# Nanobody mutations at the surface of a DUF779 protein

The target was a DUF779 domain-containing protein from *Microbacterium esteraromaticum*, possibly one domain of it. The site lay across several strands and adjoining loops, mixing hydrophobic and acidic side chains.

Target sequence: MPAQQRPVGTRLTRTERQLMELLCSGTDAQSAIAREQLMQAQWGGYPHAECECFLLTFAGRAGLAPIDHDGGPFAMVEVSAHSETLGFIELWVVDGYLHSVDYMPFGDDHVQIPTRETHELTFAGRG

Starting nanobody: QVQLQESGGGLVQAGGSLRLSCAASGRTDIITSFGWFRQAPGTEREFVAAIALFFDKTYYADSVKGRFTISIDKAKNTVYLQMNSLKPEDTAVYYCAAIVSHSLDEPHTYWGQGTQVTVSS

Co-folded model of the target and the binder:
Amino acid sequence: MPAQQRPVGTRLTRTERQLMELLCSGTDAQSAIAREQLMQAQWGGYPHAECECFLLTFAGRAGLAPIDHDGGPFAMVEVSAHSETLGFIELWVVDGYLHSVDYMPFGDDHVQIPTRETHELTFAGRG
Amino acid sequence: QVQLQESGGGLVQAGGSLRLSCAASGRTDIITSFGWFRQAPGTEREFVAAIALFFDKTYYADSVKGRFTISIDKAKNTVYLQMNSLKPEDTAVYYCAAIVSHSLDEPHTYWGQGTQVTVSS
Repeated sequence: MPAQQRPVGTRLTRTERQLMELLCSGTDAQSAIAREQLMQAQWGGYPHAECECFLLTFAGRAGLAPIDHDGGPFAMVEVSAHSETLGFIELWVVDGYLHSVDYMPFGDDHVQIPTRETHELTFAGRG
Repeated sequence: QVQLQESGGGLVQAGGSLRLSCAASGRTDIITSFGWFRQAPGTEREFVAAIALFFDKTYYADSVKGRFTISIDKAKNTVYLQMNSLKPEDTAVYYCAAIVSHSLDEPHTYWGQGTQVTVSS
């Protein structure tokens, strides 16, 4: 079961924020815009009852430049344990704004999204 | 909403090669990666290989690295598994999986029906 539901619009947890920081860690201009958006991003809910994949939302977008990205996920993080890749985590941008974080396991279904405390997380690049 | 059909399995001598194919149809626009998995009788399904389409990255289980190659023909929506230097331990039913972005109404992974690979010594 996913973690206890929070009201939409609450702050990201520490682990959610750390994951977002890694997903937005690219050196390109669009990643810099993504980091600006992340400063204002709020937790937008779990879209599925069986997963801690999460949405992002904003109270307002005033002063936030849109991200210019099209054609798939914005960024990816690889998930590993014991030198074995177990899956990957994707960040999606929709209509120029941070939208969602999806975990794509290679094996068993997972309720929890991997964290740096449980797994190795490595930035794998921009899409 | 995604259908997968594997083909190319069969009986092959140890040291031989096979190429598996997996044709995807339906809502192929939501697929972000493909994977191959296998299951021998009495065991759990295990990961074999994956390709992350938007990042041009491939991943392999340690037991198959250097022998198997995953690839895709995007025009045909078909993923392949080239299996070289086959061993009896590779004997299993091989499943294609399509991994999609999460949505409220879609499962995370779609599976094919499987194709049997038998490697004789």

Structures and the effects of mutations were inferred by computation, not measured. Each candidate was compared with the template, the best design up to that point. Numbering is sequential along each chain, not by an antibody scheme. Mutated residues are the binder's, and their contact partners are the target's.

## 1. Positions 55 and 108

Glycine in place of Phe55, with tyrosine in place of His108, was strongly disfavored by the calculation. No reliable pose emerged. Phe55 in CDR2 had covered Pro73, Ala75, Met76 and Gly125 through Gly127, while His108 in CDR3 had touched Met104. Glycine probably left that broad patch unfilled.

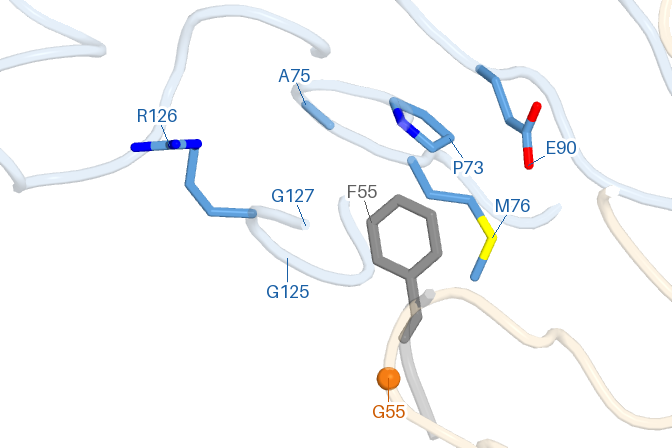
Glycine in place of Phe55, laid onto the template pose near Pro73, Met76 and Arg126 (old side chain gray, new orange, target residues blue). Throughout, dashed lines are the polar contacts of just the one model drawn; the discussion ignores those that don't recur across predictions.

## 2. Positions 101 and 104

The calculation was indifferent to threonine in place of Ser101 and phenylalanine in place of Leu104, both in CDR3, so the template stayed. Thr101 kept the Trp92 contact and added a hydrogen bond to Asp102. Leu104 had only grazed His48, and phenylalanine found no steady partner.

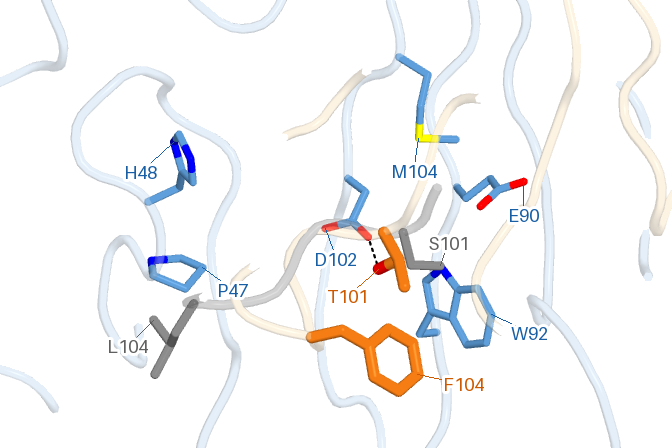
Threonine in place of Ser101 and phenylalanine in place of Leu104, near His48, Trp92 and Asp102.

## 3. Positions 52 and 102

Tryptophan in place of Ala52 and leucine in place of His102 were heavily disfavored, leaving the binding mode uncertain. Ala52 in CDR2 had fitted against Met76 and Phe88, where an indole ring may have been too bulky. His102 in CDR3 had contacted His48, Cys51 and Asp102.

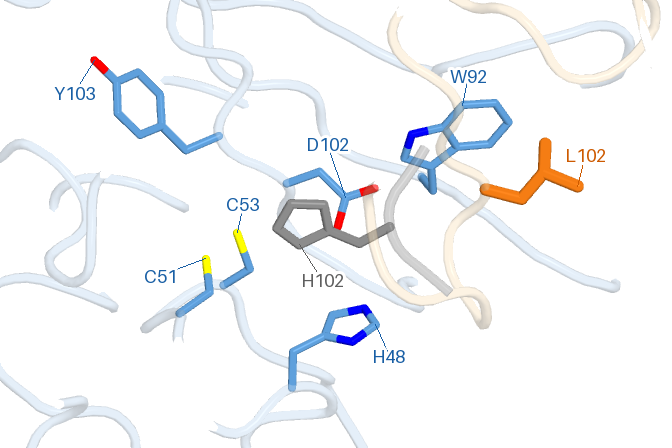
Leucine in place of His102, laid onto the template pose near His48, Cys51 and Asp102.

## 4. Positions 102 and 108

Proline in place of His102, with arginine in place of His108, was favored and became the template. The pose shifted, and Pro102 traded the histidine's contacts for packing on Trp92. Arg108 still touched Met104 and added salt bridges to Glu90 and Asp102, plausibly suiting this acidic patch.

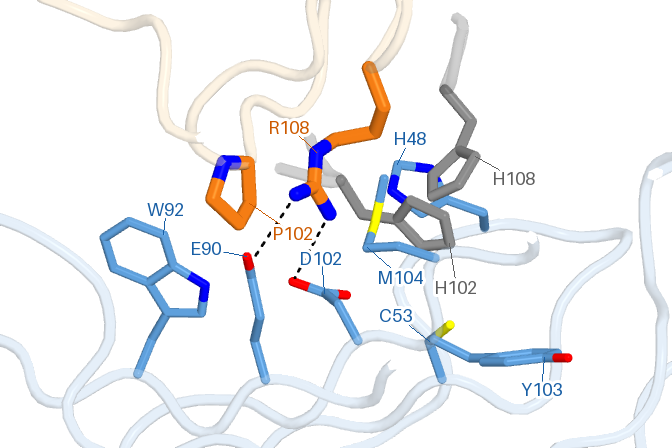
Proline in place of His102 and arginine in place of His108, with Glu90, Trp92 and Asp102.

## 5. Positions 33 and 102

The calculation disfavored isoleucine in place of Ser33 combined with lysine in place of Pro102. Ile33 in CDR1 turned a marginal Phe88 contact into packing on Phe88 and Phe106, but Lys102 hardly reached Trp92. The pose moved, and the binder's Tyr59 lost its hydrogen bond to Glu78. These losses may have outweighed the gain.

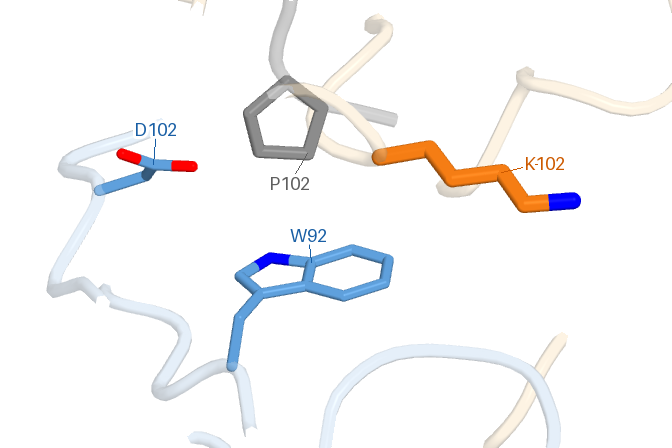
Lysine in place of Pro102, with Trp92 and Asp102.

## 6. Positions 99 and 104

Arginine in place of Ile99 and glycine in place of Leu104 were favored, giving a new template. Arg99 in CDR3 preserved the packing on Met104 and hydrogen-bonded to the Tyr103 backbone, a pairing suited to its long, polar-tipped side chain. Neither residue at 104 made steady contact. The binder's Ala52 and Tyr59 gained contact with Phe88, although its Arg108 lost the Glu90 salt bridge.

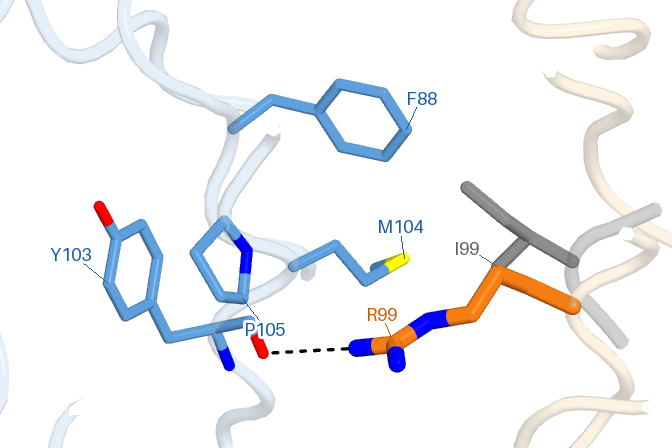
Arginine in place of Ile99, beside Tyr103 and Met104.

## 7. Positions 54 and 57

Leucine in place of Phe54, with glutamate in place of Lys57, was sharply disfavored. The complex could not be placed reliably. In the template's CDR2, Phe54 lay on Gly71, Gly72 and Pro73, and Lys57 touched Ala124 and formed a salt bridge with Glu78. Reversing that charge probably introduced repulsion.

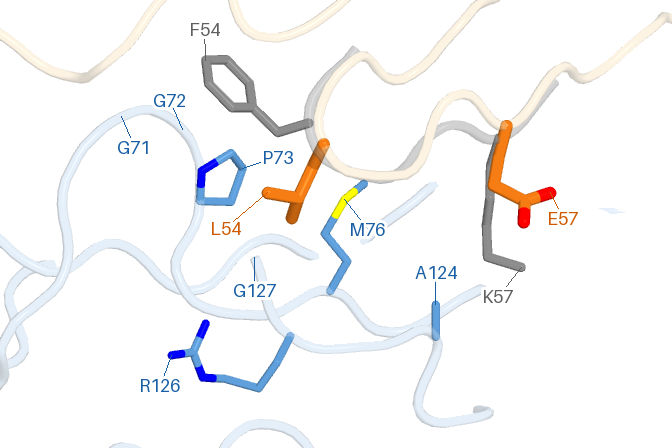
Leucine in place of Phe54 and glutamate in place of Lys57, near Gly72, Pro73 and Ala124.

## 8. Positions 59 and 99

The calculation strongly disfavored leucine in place of Tyr59 together with phenylalanine in place of Arg99. Leu59 in CDR2 still touched Glu78 and Phe106 but lost Thr85, Phe88 and the hydrogen bond to Glu78. Phe99 kept Met104 without bonding to the Tyr103 backbone. Hydrophobic packing alone seemed insufficient.

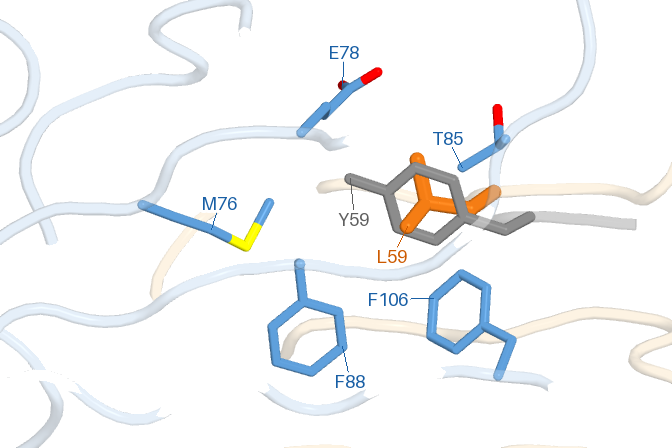
Leucine in place of Tyr59, with Glu78, Thr85, Phe88 and Phe106.

## 9. Positions 99 and 102

Tyrosine in place of Arg99 and lysine in place of Pro102 were disfavored. Tyr99 retained Met104 but not the bond to the Tyr103 backbone, and Lys102 gave up Trp92 with no replacement. Either loss could have contributed.

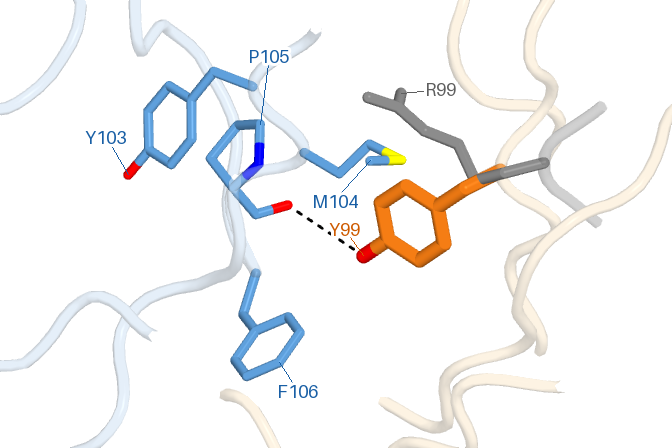
Tyrosine in place of Arg99, near Tyr103 and Met104.

## 10. Positions 59 and 108

Aspartate in place of Tyr59, with threonine in place of Arg108, was heavily disfavored and yielded no dependable pose. Aspartate would exchange a well-packed ring for a negative charge near Glu78, and threonine could not reproduce the salt bridge to Asp102.

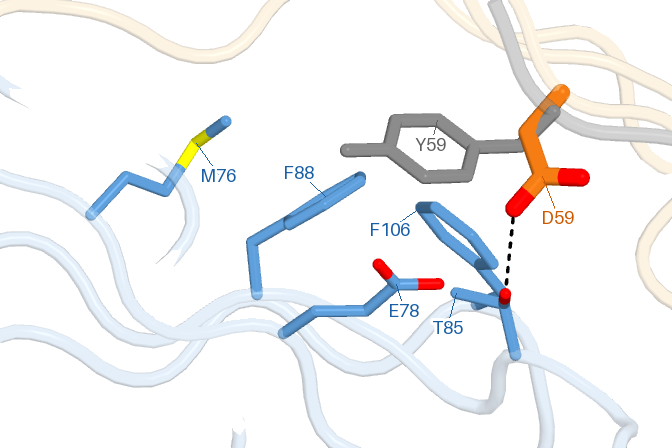
Aspartate in place of Tyr59, near Glu78, Phe88 and Phe106.

## 11. Positions 34 and 108

The calculation disfavored tyrosine in place of Phe34 and histidine in place of Arg108. Position 34 in CDR1 made no steady contact either way. The shorter, mostly neutral His108 lost the Asp102 salt bridge, and the binder's Arg99 lost its bond to Tyr103, suggesting that these polar links mattered.

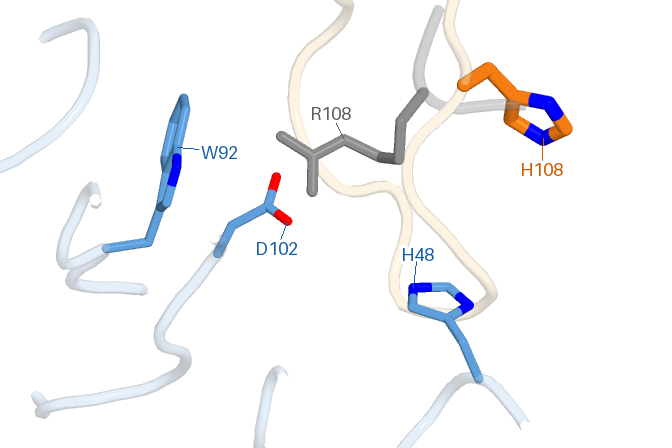
Histidine in place of Arg108, with His48, Trp92 and Asp102.

## 12. Positions 54 and 59

Lysine in place of Phe54, with phenylalanine in place of Tyr59, was disfavored. Lys54 held Pro73 but left Gly71 and Gly72, which may suit a flat ring better. Phe59 kept the tyrosine's packing and added Met76, yet lacked the hydroxyl that had bonded to Glu78.

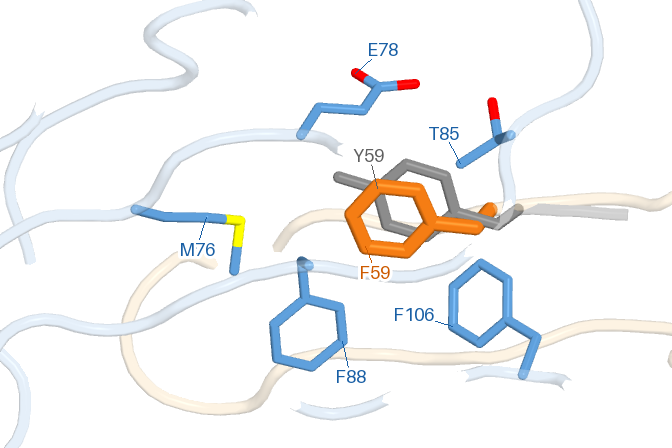
Phenylalanine in place of Tyr59, with Met76, Glu78 and Phe88.

## 13. Positions 54 and 57

Glutamine in place of Phe54 and tryptophan in place of Lys57 were strongly disfavored. No convincing pose was found. The pair removed both the ring on the Gly71–Pro73 loop and the positive charge facing Glu78.

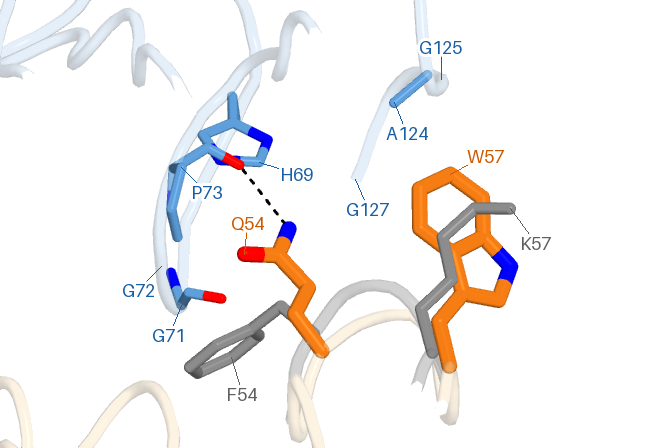
Glutamine in place of Phe54 and tryptophan in place of Lys57, near Gly72, Pro73 and Ala124.

## 14. Positions 55 and 59

The calculation sharply disfavored threonine in place of Phe55 with histidine in place of Tyr59, and the docking was uncertain. Threonine was probably too small to span Pro73, Met76 and Arg126, while histidine may have fallen short of the tyrosine's partners, Glu78 and Phe88.

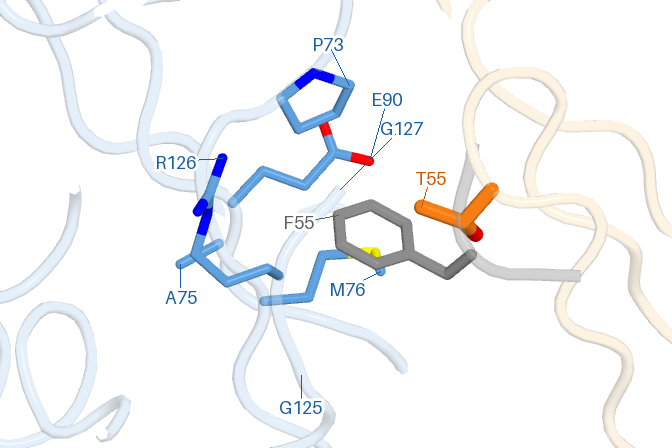
Threonine in place of Phe55, near Pro73, Met76 and Arg126.

## 15. Positions 33 and 57

Tyrosine in place of Ser33 and histidine in place of Lys57 were heavily disfavored. Tyr33 packed on Met104 and Phe106, whereas serine had only brushed Phe88 and Met104. However, His57 lost the Glu78 salt bridge and scarcely touched Ala124, and the binder's Tyr59 also released its bond to Glu78. The added packing apparently could not compensate.

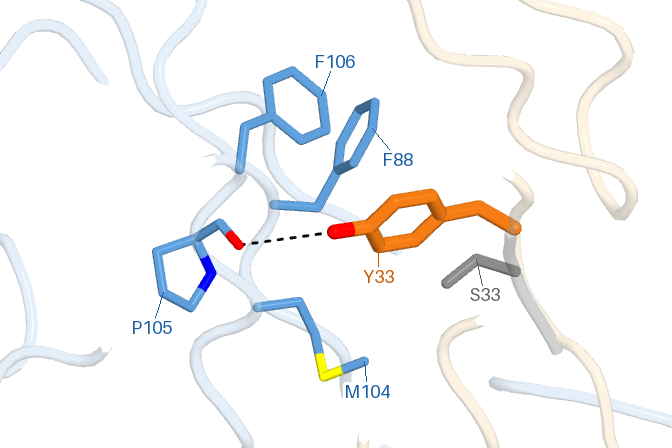
Tyrosine in place of Ser33, with Phe88, Met104 and Phe106.

## 16. Positions 33 and 55

Tyrosine in place of Ser33, now with leucine in place of Phe55, was strongly disfavored. Tyr33 reached Phe88 and Phe106. Leu55 touched Met76, Ala124 and Gly125 but lost Pro73, Ala75, Arg126 and Gly127, suggesting that this patch needed a ring's breadth. The binder's Arg99 also lost its bond to Tyr103.

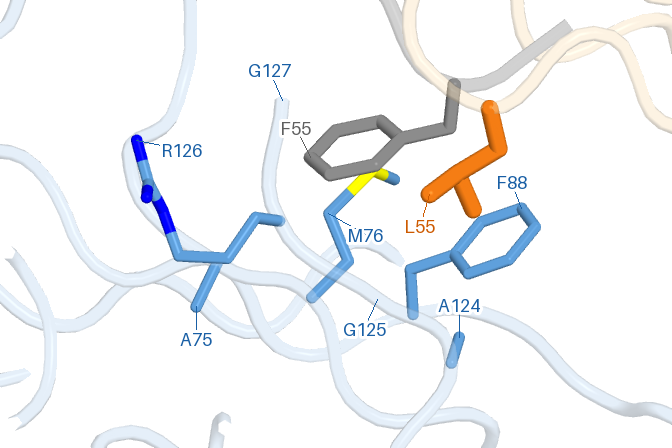
Leucine in place of Phe55, with Met76, Ala124 and Gly125.

## 17. Positions 101 and 105

The calculation favored glycine in place of Ser101 with threonine in place of Asp105, and this candidate became the template. Gly101 weakened the Trp92 contact, and Thr105 in CDR3 merely grazed His48 where aspartate had no steady partner, so direct contacts explained little. Elsewhere, the binder's Thr32 and Phe55 engaged Glu90, and its Pro102 reached the target's His99. The loop may have settled differently, or benefited from shedding a negative charge.

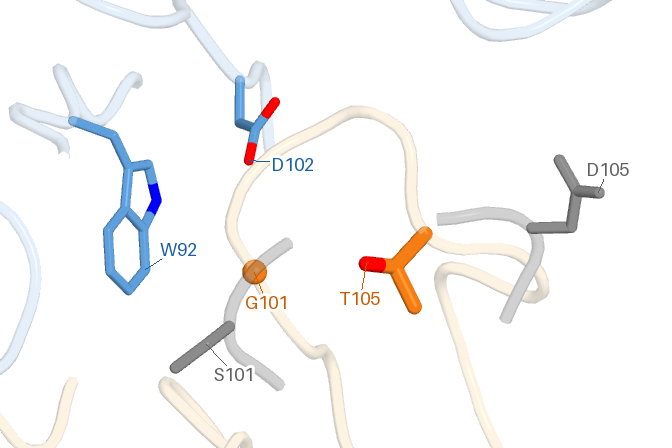
Glycine in place of Ser101 and threonine in place of Asp105, with Trp92 and Asp102.

## 18. Positions 54 and 105

Leucine in place of Phe54 and valine in place of Thr105 were disfavored. Val105, like threonine, just brushed His48. Leu54 kept Pro73 but exchanged Gly72 for Ala75 and Gly127, while the binder's Phe55 lost Pro73, Ala75 and Glu90. Leucine may have displaced its neighbor.

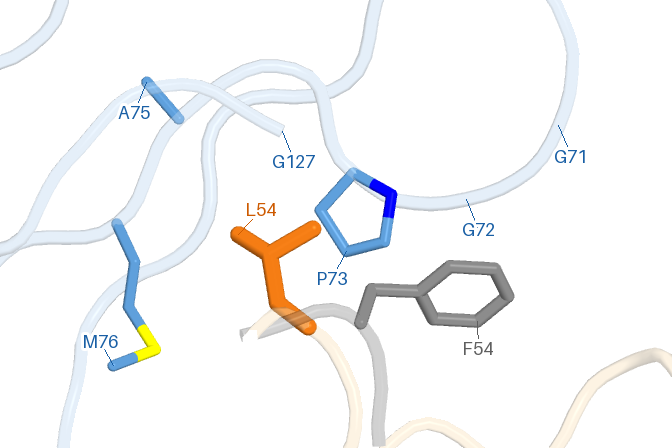
Leucine in place of Phe54, with Gly72, Pro73, Ala75 and Gly127.

## Final design and target preferences

Candidate 17 was the best overall, with a confidently predicted interface that the calculation favored far above the starting one. It carried Arg99, Gly101, Pro102, Gly104, Thr105 and Arg108, all in CDR3.

Final sequence: QVQLQESGGGLVQAGGSLRLSCAASGRTDIITSFGWFRQAPGTEREFVAAIALFFDKTYYADSVKGRFTISIDKAKNTVYLQMNSLKPEDTAVYYCAARVGPSGTEPRTYWGQGTQVTVSS

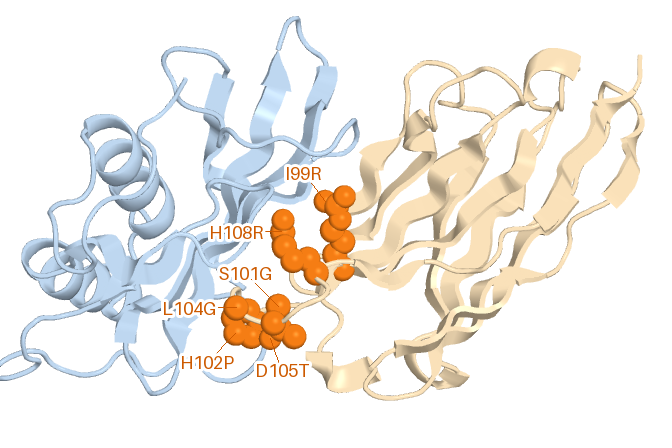
The final complex, with the target pale blue, the binder pale orange and side chains differing from the start as orange spheres.

Because mutations came in pairs, individual preferences remain inferences. In CDR2, the predictions favored aromatic rings at 54 and 55 over the target's Gly72–Pro73, Met76 and Gly125–Gly127, and a small residue at 52 against Phe88. They also favored Lys57 and Tyr59 engaging Glu78, with the tyrosine ring joining framework Phe47 on the target's Phe106.

In CDR3, they favored proline at 102 on Trp92, glycines at 101 and 104, and arginines at 99 and 108. In the final model, these arginines bonded to the backbones of Pro105 and Tyr103, respectively, while the binder's Ser103 bonded to Asp102.

The predictions argued against bulk at 33 or 52, lysine at 102, loss of the CDR2 rings, and acidic residues facing Glu78.